Mutations in a minibinder against an Asgard electron transfer flavoprotein subunit

The surface covered by the binder was an exposed, largely hydrophobic strand and its neighboring loops on the target, an electron transfer flavoprotein subunit alpha/FixB family protein from the Asgard group. All structures and outcomes described here were computed, and no affinity was measured.

Target sequence: MKKILVFTQIREEKVEENTLSLLNKLQEVFKDVEITAALFGKQIKEDWIQELGKHGVKKVYAINALELEVYLSRPYVKTMLEIIKETQPMMVIASGMVYGEDLIPRLAVHHGVSCAQRVVDFTLDGEDILFHTPVRDDQAIMITKLKGEIKFATTRTGAFFINENPTGGSPEIASIDVSFEPKDMIVSHVEIKKAERTVNLKDAKVIVAAGRGVGGKDNFQIIRELAELLGGEIGATRACTDVHWIEETYEIGQTGQSVSPDLYIGAGISGAPQHMSGIKAKTIIAINTDEGAPIFNYADYGIVGDMHSILPILKKKLEG

Starting binder, 63 residues: MKDALLEIAKSFIEENFPGSKIEKVKEDPKLVDDDGRPYYEFEFTFDNGDVKILIFYPENFER

The two are predicted to dock like this:
């Protein structure tokens, strides 16, 4: 039976939701395959392993090591290469969260092949896997066929949905022996930055998001202050991350994270379908200068006006 | 329109996959998706055997 190896990410003491949604998508597309997971950490919890099994994983390589406590590319690559050698999978894949976007391409390089990145769909053409990636700001679609025996891919966050009624059983638990040397533990400042800056918007109860109407990088401060006051997180449209006003980890929408907060406040956001498709909120508040902006069709409450005039007033009222 | 989109596709490949050697380019006539929207496919075959198919919807490039 052919195997698919999934790299598992743990966020806030839980299996990361994009790992679970990826598992659901893989089961929809690939028949007669065994899904195996790699799960690394210092102290792996049984609950994480059982969650993977419920969502269709048949075997979990649960590797406990101090060297794997936090993501570092060299020890993770070394460990993954041993699992790949053991399992001989047809595909190695992960959600495109910060770690997956770094790890999977490195594994592809070690195998001398290309990686399909930011995939939103898979289709099959006989034995060939067709990886679908939106490109040019979603104006076009790129379909990639990879030649290598092992396909390496990352998926776009928010591309898939979790199976809300998983029926999988307890997985087999496996391990491998990996020896780490001091050179394996070299830390780059880029890797430290990625690990420290990863934000999971999916668990946020309140999101305060900004779009192009925010007007510039420095203008996100009021967004951060309001989000902090409400005990929530900041978010942004692709328009903001594409121009580097804010990091891509804060992007909400088709090319970013999907979110389901209790409260979503959208300031300076037009309401493009690409953005709104990533939002399933109990209450949506929209603030926009354009009374005709599509976001008002989604909003439960709307304020037509300049966000830079309105948000400070809103913040002050909430403070007291 | 097709010739302009092909140049956009070639430029995209060159910018995002530098060092990749295109071995063959295949162009299809205008196609229609399941929702009735017309589109063009440009298939690039690379010397390592990989294939990239760029799909452009003309409506995304018109004003």
């Amino acid at each position: 039976m052919k195997k698919i190896l999934v790299f598992t990410q743990i966020r806030e003491e839980k299996v990361e939701e994009n790992t679970l949604s990826l598992l659901n998508k893989l089961q929809e597309v690939f028949k007669d395959v065994e899904i195996t997971a790699a799960l690394f950490g210092k102290q792996i919890k049984e609950d994480w392993i059982q969650e993977l099994g419920k969502h269709g994983v048949k075997k979990v390589y649960a590797i406990n090591a101090l060297e794997l406590e936090v993501y570092l590319s060299r020890p993770y690559v070394k460990t993954m290469l041993e699992i790949i050698k053991e399992t001989q999978p047809m595909m190695v894949i992960a959600s495109g969260m910060v770690y997956g976007e770094d790890l999977i391409p490195r594994l592809a390089v070690h195998h001398g092949v290309s990686c399909a990145q930011r995939v939103v769909d898979f289709t099959l053409d006989g034995e060939d896997i067709l990886f679908h990636t939106p490109v040019r700001d979603d104006q076009a679609i790129m379909i990639t066929k990879l030649k290598g025996e092992i396909k390496f891919a990352t998926t776009r966050t928010g591309a898939f949905f979790i199976n809300e009624n998983p029926t999988g059983g307890s997985p087999e638990i496996a391990s491998i022996d990996v020896s780490f040397e001091p050179k394996d533990m070299i830390v780059s400042h880029v890797e430290i930055k990625k690990a420290e800056r990863t934000v999971n918007l999916k668990d946020a109860k309140v999101i305060v998001a900004a779009g192009r109407g925010v007007g510039g990088k420095d203008n996100f401060q009021i967004i951060r202050e309001l989000a902090e006051l409400l005990g929530g997180e900041i978010g942004a449209t692709r328009a903001c991350t594409d121009v580097h006003w804010i990091e891509e980890t804060y992007e909400i929408g088709q090319t970013g994270q999907s979110v389901s907060p209790d409260l979503y406040i959208g300031a300076g956001i037009s309401g493009a379908p690409q953005h709104m498709s990533g939002i399933k909120a109990k209450t949506i508040i929209a603030i926009n200068t354009d009374e005709g902006a599509p976001i008002f069709n989604y909003a439960d409450y709307g304020i037509v006006g300049d966000m830079h005039s309105i948000l400070p007033i809103l913040k002050k009222k909430l403070e007291g | 329109m097709k010739d302009a989109l092909l140049e956009i596709a070639k430029s995209f490949i060159e910018e995002n996959f530098p060092g990749s050697k295109i071995e063959k380019v295949k162009e299809d006539p205008k196609l229609v998706d399941d929702d009735g929207r017309p589109y063009y496919e440009f298939e690039f075959t690379f010397d390592n055997g990989d294939v990239k198919i760029l799909i452009f919807y003309p409506e995304n490039f018109e004003r």

In the starting model, the binder's fourth strand paired with the target through backbone hydrogen bonds from Val51, Ile53 and Ile55 to target Lys145, Ile143 and Ile141, respectively. Binder Phe17, Lys52 and Leu54 gathered around target Met142, and the binder's first helix lay against target Val135 and Arg136. Each round mutated the best binder so far, called the parent, and was judged against it.

1. Ile53→Val and Phe61→Tyr were introduced together. Ile53 had paired through its backbone with target Ile143, and Phe61, in a loop, had rested on target Gln139. The pair was a predicted setback for binding and was dropped. Both contacts survived, so they did not explain the decline, and the lost methyl group could not be separated from the added hydroxyl.

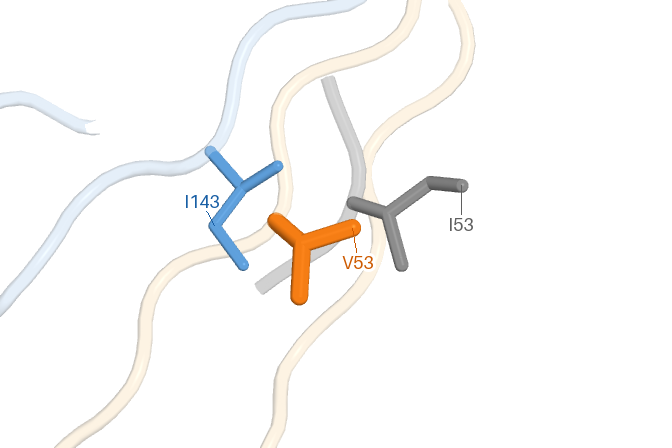
Ile53→Val beside target Ile143, with the old side chain in gray, the new one in orange and the target in blue. Here and below, any dashes link polar atoms that lie close in one sampled model; the description keeps to bonds found in a majority of the models.

2. Asn16→Asp placed a negative charge in the first helix, where the asparagine had made no lasting contact with the target. Applied to the parent, it disfavored binding in the model and was not kept. The aspartate found no steady partner either, leaving the cause unclear, although an unpaired charge may have carried a cost.

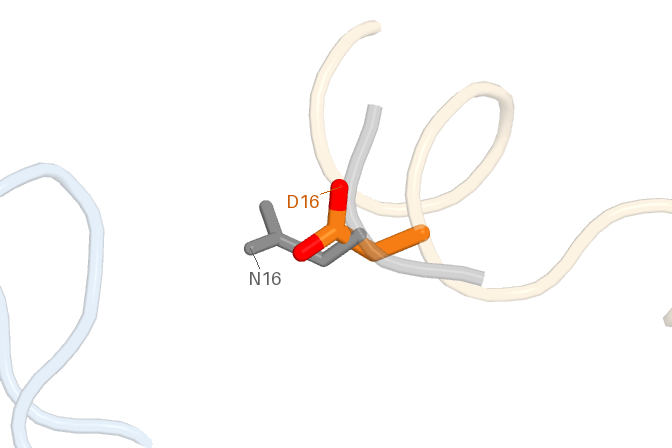
Asn16→Asp, with no target residue near enough to be drawn.

3. Phe56→Trp enlarged a fourth-strand residue that had packed against target Ala140. The variant was expected to bind more weakly than the parent and was set aside. The tryptophan reached target Arg136 as well as Ala140, but the extra contact brought no benefit, perhaps because the larger ring crowded this part of the interface.

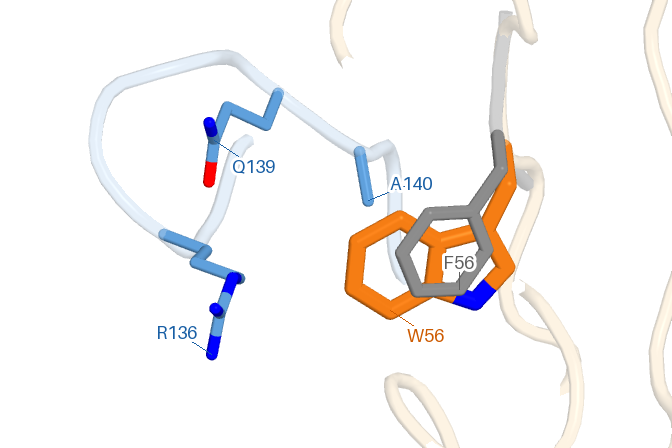
Phe56→Trp with target Arg136, Gln139 and Ala140, the old binder laid onto the new pose.

4. Asp50→Trp and Leu54→Ile both altered the fourth strand. Asp50 had lain against target Leu146 and hydrogen-bonded to target Ser114 and the backbone of target Lys147, while Leu54 had touched target Met142. The predicted interface was far worse than the parent's, and the variant was discarded. It could not be placed reliably on the target. Tryptophan cannot accept hydrogen bonds as a carboxylate does, which offered one explanation, but the altered branching at position 54 may also have mattered.

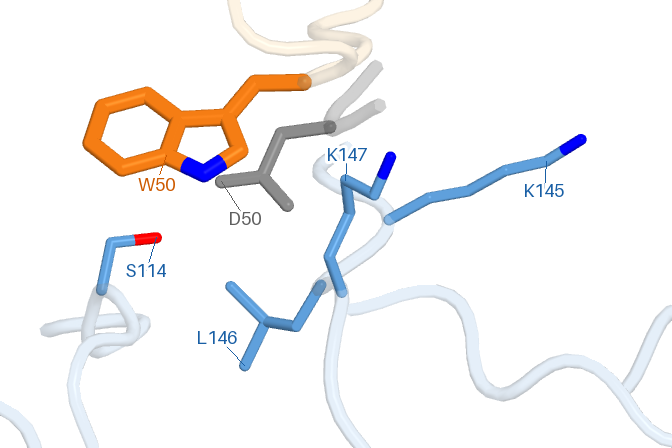
Asp50→Trp with target Ser114, Lys145, Leu146 and Lys147.

5. Phe12→Arg replaced a helix residue that had packed against target Val135. The swap left a much weaker predicted binder, and the parent was retained. No dependable binding pose emerged. The mutation presumably removed an aromatic cover from a hydrophobic spot while bringing a positive charge close to target Arg136.

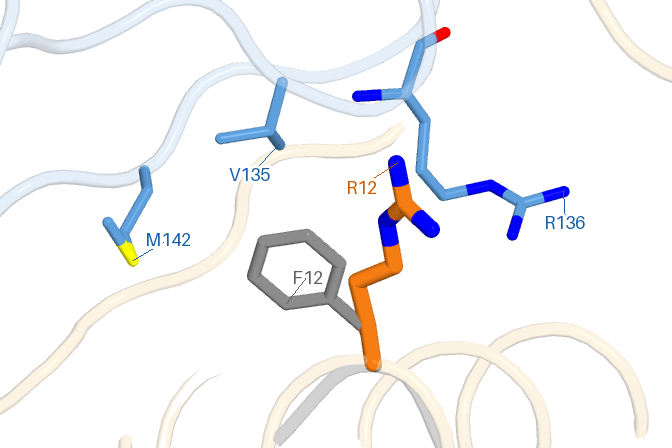
Phe12→Arg with target Val135, Arg136 and Met142, the variant laid onto the earlier design's pose.

6. Asn48→Asp was combined with Ile53→Phe. Asn48, in a loop, had only grazed target Ser114 and Lys147, whereas Ile53 belonged to the strand pairing at target Ile143. Together they were a severe setback for predicted binding and were rejected. The binder's position became too uncertain for contacts to be assigned. Either a bulky ring in the paired strand or a second carboxylate near binder Asp50 could have been responsible.

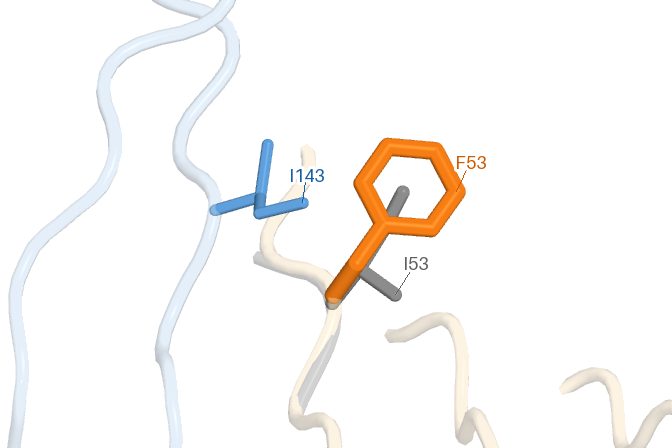
Ile53→Phe beside target Ile143.

7. Gly49→Tyr added a large side chain at the start of the fourth strand, where the glycine had brushed target Lys147. It strongly disfavored binding in the prediction and was not adopted. The model gave no trustworthy arrangement of the complex. Glycine tolerates tight spaces and unusual backbone angles, and the approach to binder Asp50 may have needed one or both properties.

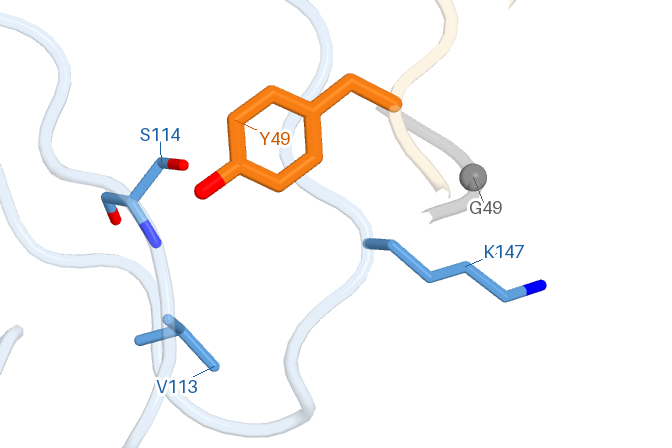
Gly49→Tyr with target Val113, Ser114 and Lys147, the variant laid onto the earlier design's pose.

8. Phe56→Met exchanged the ring lying on target Ala140 for a flexible, unbranched side chain. The variant was predicted to bind more strongly and became the parent. The methionine made only glancing contact with Ala140, but binder Phe61 now packed against target Arg136. Taken with round 3, this suggested that less bulk at position 56 let neighboring residues settle more favorably.

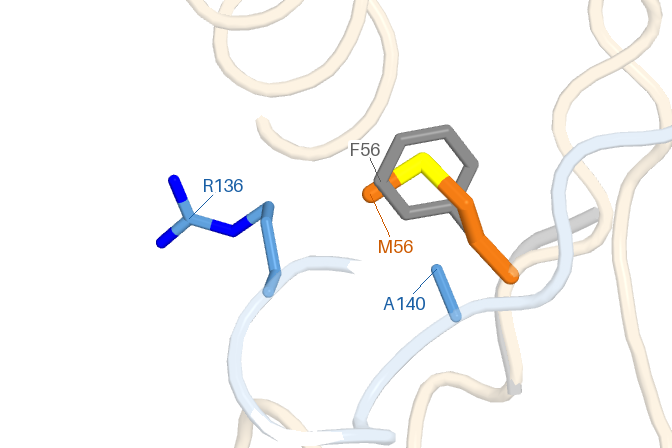
Phe56→Met with target Arg136 and Ala140.

9. Ile8→Val and Phe12→Tyr changed two residues on one face of the helix. In the new parent, Ile8 had touched target Arg136, and Phe12 had touched both target Val135 and Arg136. The predicted interface was about equal to the parent's, so neither mutation was carried forward. Valine and tyrosine kept the same partners, consistent with tolerance of conservative changes here, although opposing effects could have canceled.

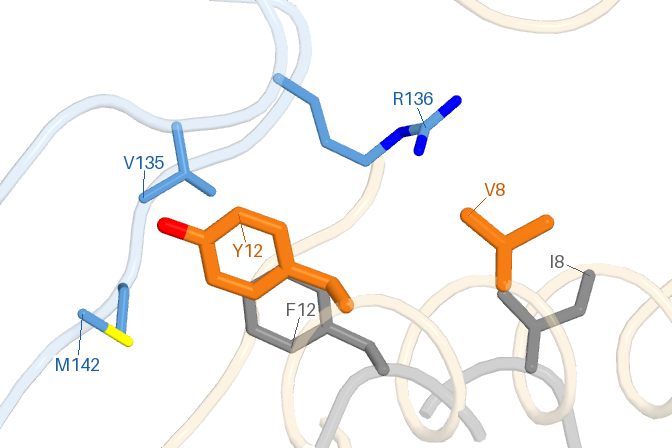
Phe12→Tyr and Ile8→Val with target Val135, Arg136 and Met142.

10. Ile8→Pro was paired with Leu54→Met, at positions that had packed against target Arg136 and Met142, respectively. The substitutions left a weaker predicted binder and were dropped. Met54 kept its contact with target Met142 and added target Val135, while Pro8 scarcely reached Arg136. Proline lacks the backbone hydrogen that helical bonding requires and was a plausible cause, but its effect was not isolated.

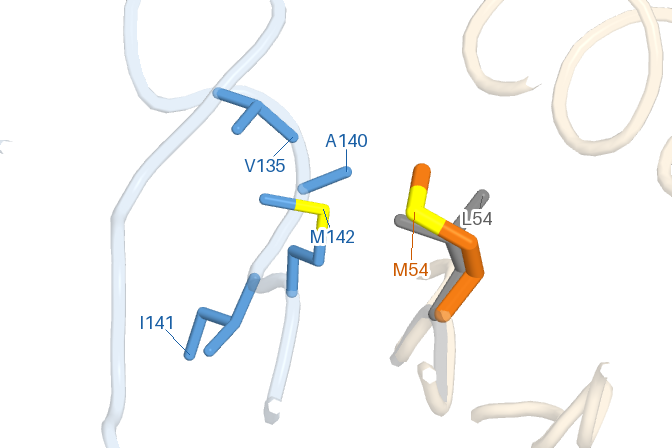
Leu54→Met with target Val135, Ala140, Ile141 and Met142.

11. Asn16→Asp was introduced again, now into the parent carrying Met56, in which Asn16 still had no steady target partner. It was a setback for modelled binding and was not retained. This time binder Asp16 and Glu15 both formed salt bridges with target Arg136, the Phe12 backbone hydrogen-bonded to that arginine, and binder Lys52 hydrogen-bonded to target Thr144. However, binder Ile8 and Phe61 lost their packing on Arg136, and Phe12 lost target Val135. The polar gains apparently did not repay the lost packing.

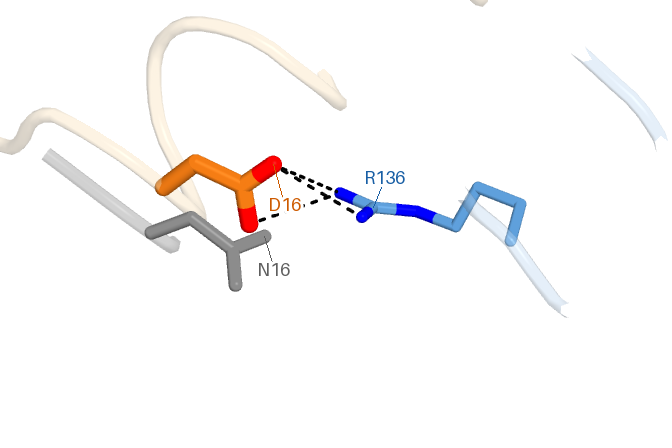
Asn16→Asp beside target Arg136.

12. Phe12→Ile and Asp50→Asn affected separate parts of the interface. Phe12 had covered target Val135 and Arg136, and Asp50 had engaged target Ser114, Leu146 and Lys147. Applied to the parent, the pair heavily disfavored predicted binding and was discarded. No reliable pose was obtained. Loss of the aromatic ring, as in round 5, or of the carboxylate, as in round 4, could each have accounted for this.

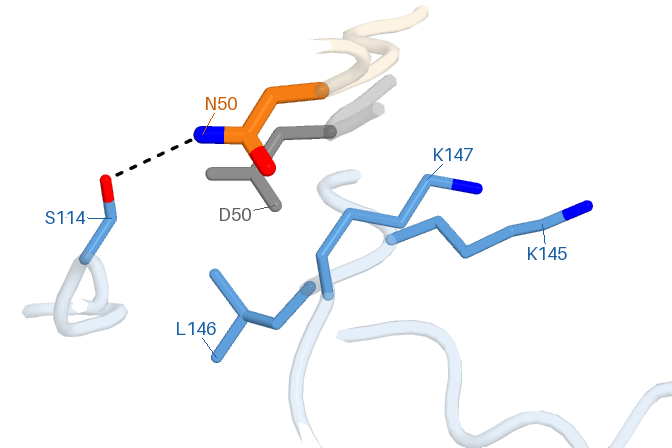
Asp50→Asn with target Ser114, Lys145, Leu146 and Lys147.

13. Asp28→Ser was combined with Ile55→Val. Asp28 lay in a loop with no persistent target contact, while Ile55 had paired with the backbone of target Ile141 and packed against target Ile141 and Ile143. The variant was expected to bind more strongly and became the parent. Val55 preserved these interactions, Ser28 remained without a partner, and binder Val51 stopped packing on target Lys145. The contacts did not explain the gain, and neither mutation could be credited alone.

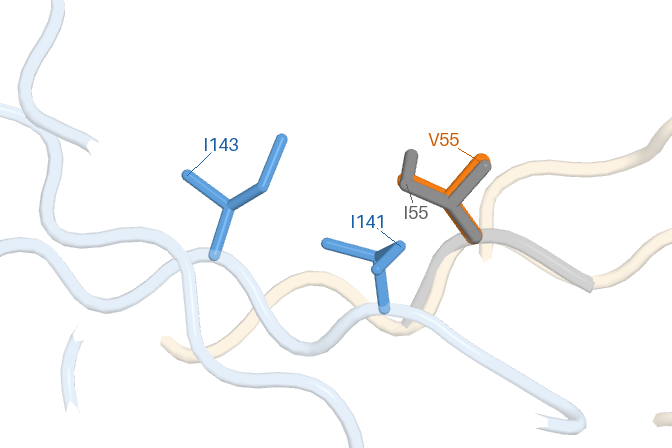
Ile55→Val with target Ile141 and Ile143.

14. Met56→Phe restored the original ring and was accompanied by Asn60→Asp. Met56 had skimmed target Ala140, and Asn60, in a loop, had both packed against and hydrogen-bonded with target Gln139. The computed interface was far poorer than the parent's, and both mutations were rejected. Phe56 packed on Ala140 again, binder Phe61 left target Arg136, and Asp60 kept only a faint contact with Gln139. The reversal probably undid the gain of round 8, and aspartate, which cannot donate a side-chain hydrogen bond as asparagine does, may have added to the loss.

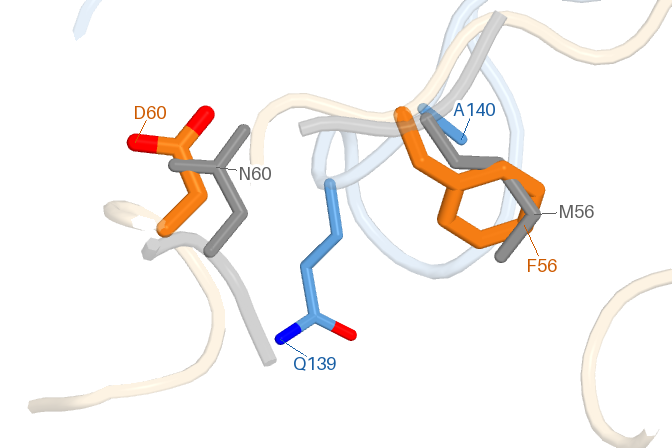
Asn60→Asp and Met56→Phe with target Gln139 and Ala140.

15. Ile53→Leu and Leu54→Gln changed adjacent residues in the paired strand. Ile53 had bonded to the backbone of target Ile143, and Leu54 had rested on target Met142. The swaps left a far weaker predicted binder and were not kept. Both contacts persisted, and packing was even added, from binder Leu53, Phe12, Val51 and Lys52 to target Ile143, Met142, Lys145 and Thr144, respectively. The contacts therefore did not account for the result. A polar amide against methionine, or the loss of a strand-favoring β-branched residue, may have been costly.

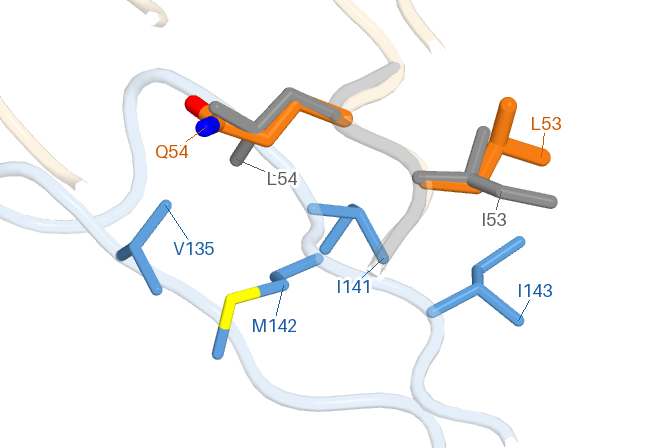
Ile53→Leu and Leu54→Gln with target Val135, Ile141, Met142 and Ile143.

16. Phe12→Trp was introduced with Asn16→Asp. Phe12 had packed against target Val135 and Arg136, and Asn16 had lacked a stable partner. The pair was an improvement for predicted binding and was carried forward. Trp12 spanned target Val135, Arg136, Gln139 and Ala140, and binder Glu15 and Asp16 formed salt bridges with Arg136. Binder Lys52 hydrogen-bonded to target Thr144 and Val51 regained target Lys145, while Ile8 and Phe61 left Arg136. Unlike in round 11, the salt bridges coexisted with packing on Val135, so the larger ring may have made them worthwhile. Trp12 was never tested alone, however, and the parent had also changed since that round.

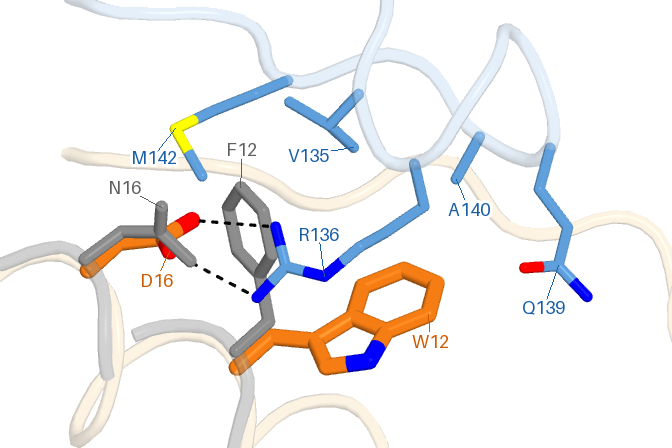
Phe12→Trp and Asn16→Asp with target Val135, Arg136, Gln139, Ala140 and Met142.

The round 16 variant was the best design overall. It carried Phe12→Trp, Asn16→Asp, Asp28→Ser, Ile55→Val and Phe56→Met, and its confidently modelled interface was predicted to be far better than that of the starting binder.

Final binder: MKDALLEIAKSWIEEDFPGSKIEKVKESPKLVDDDGRPYYEFEFTFDNGDVKILVMYPENFER

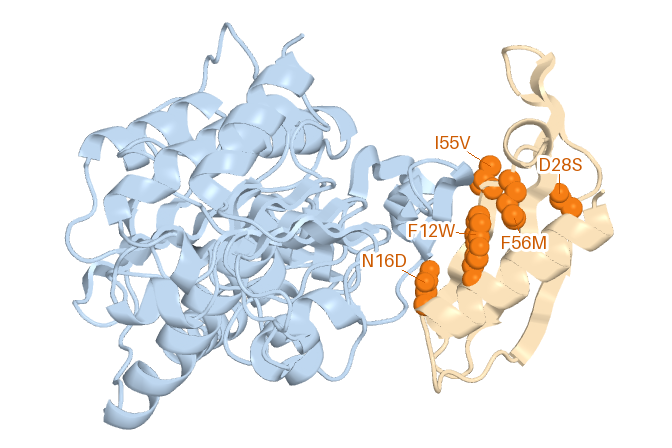
The final complex, with the target in pale blue, the binder in pale orange and the side chains that differ from the start as orange spheres.

For this target, the predictions favored a binder strand whose positions 51, 53 and 55 paired with target Lys145, Ile143 and Ile141. The best design had β-branched residues at all three, with Phe17, Leu54 and the aliphatic stem of Lys52 around target Met142. At one end of the strand, the models preferred Gly49 followed by Asp50, which bonded to target Ser114 and Lys147. At the other, they preferred a flexible methionine at position 56, with Asn60 and Phe61 against target Gln139. On the helix, they favored an aromatic residue at position 12 over target Val135, and the best design combined tryptophan there with Glu15 and Asp16 facing target Arg136.

The predictions argued against arginine at binder position 12, tyrosine at 49, aromatic bulk at 56, and Asp16 without the accompanying tryptophan. Proline in the helix and replacements of Asp50, Ile53, Leu54 or Asn60 also appeared only in poorer variants, though always alongside a second mutation.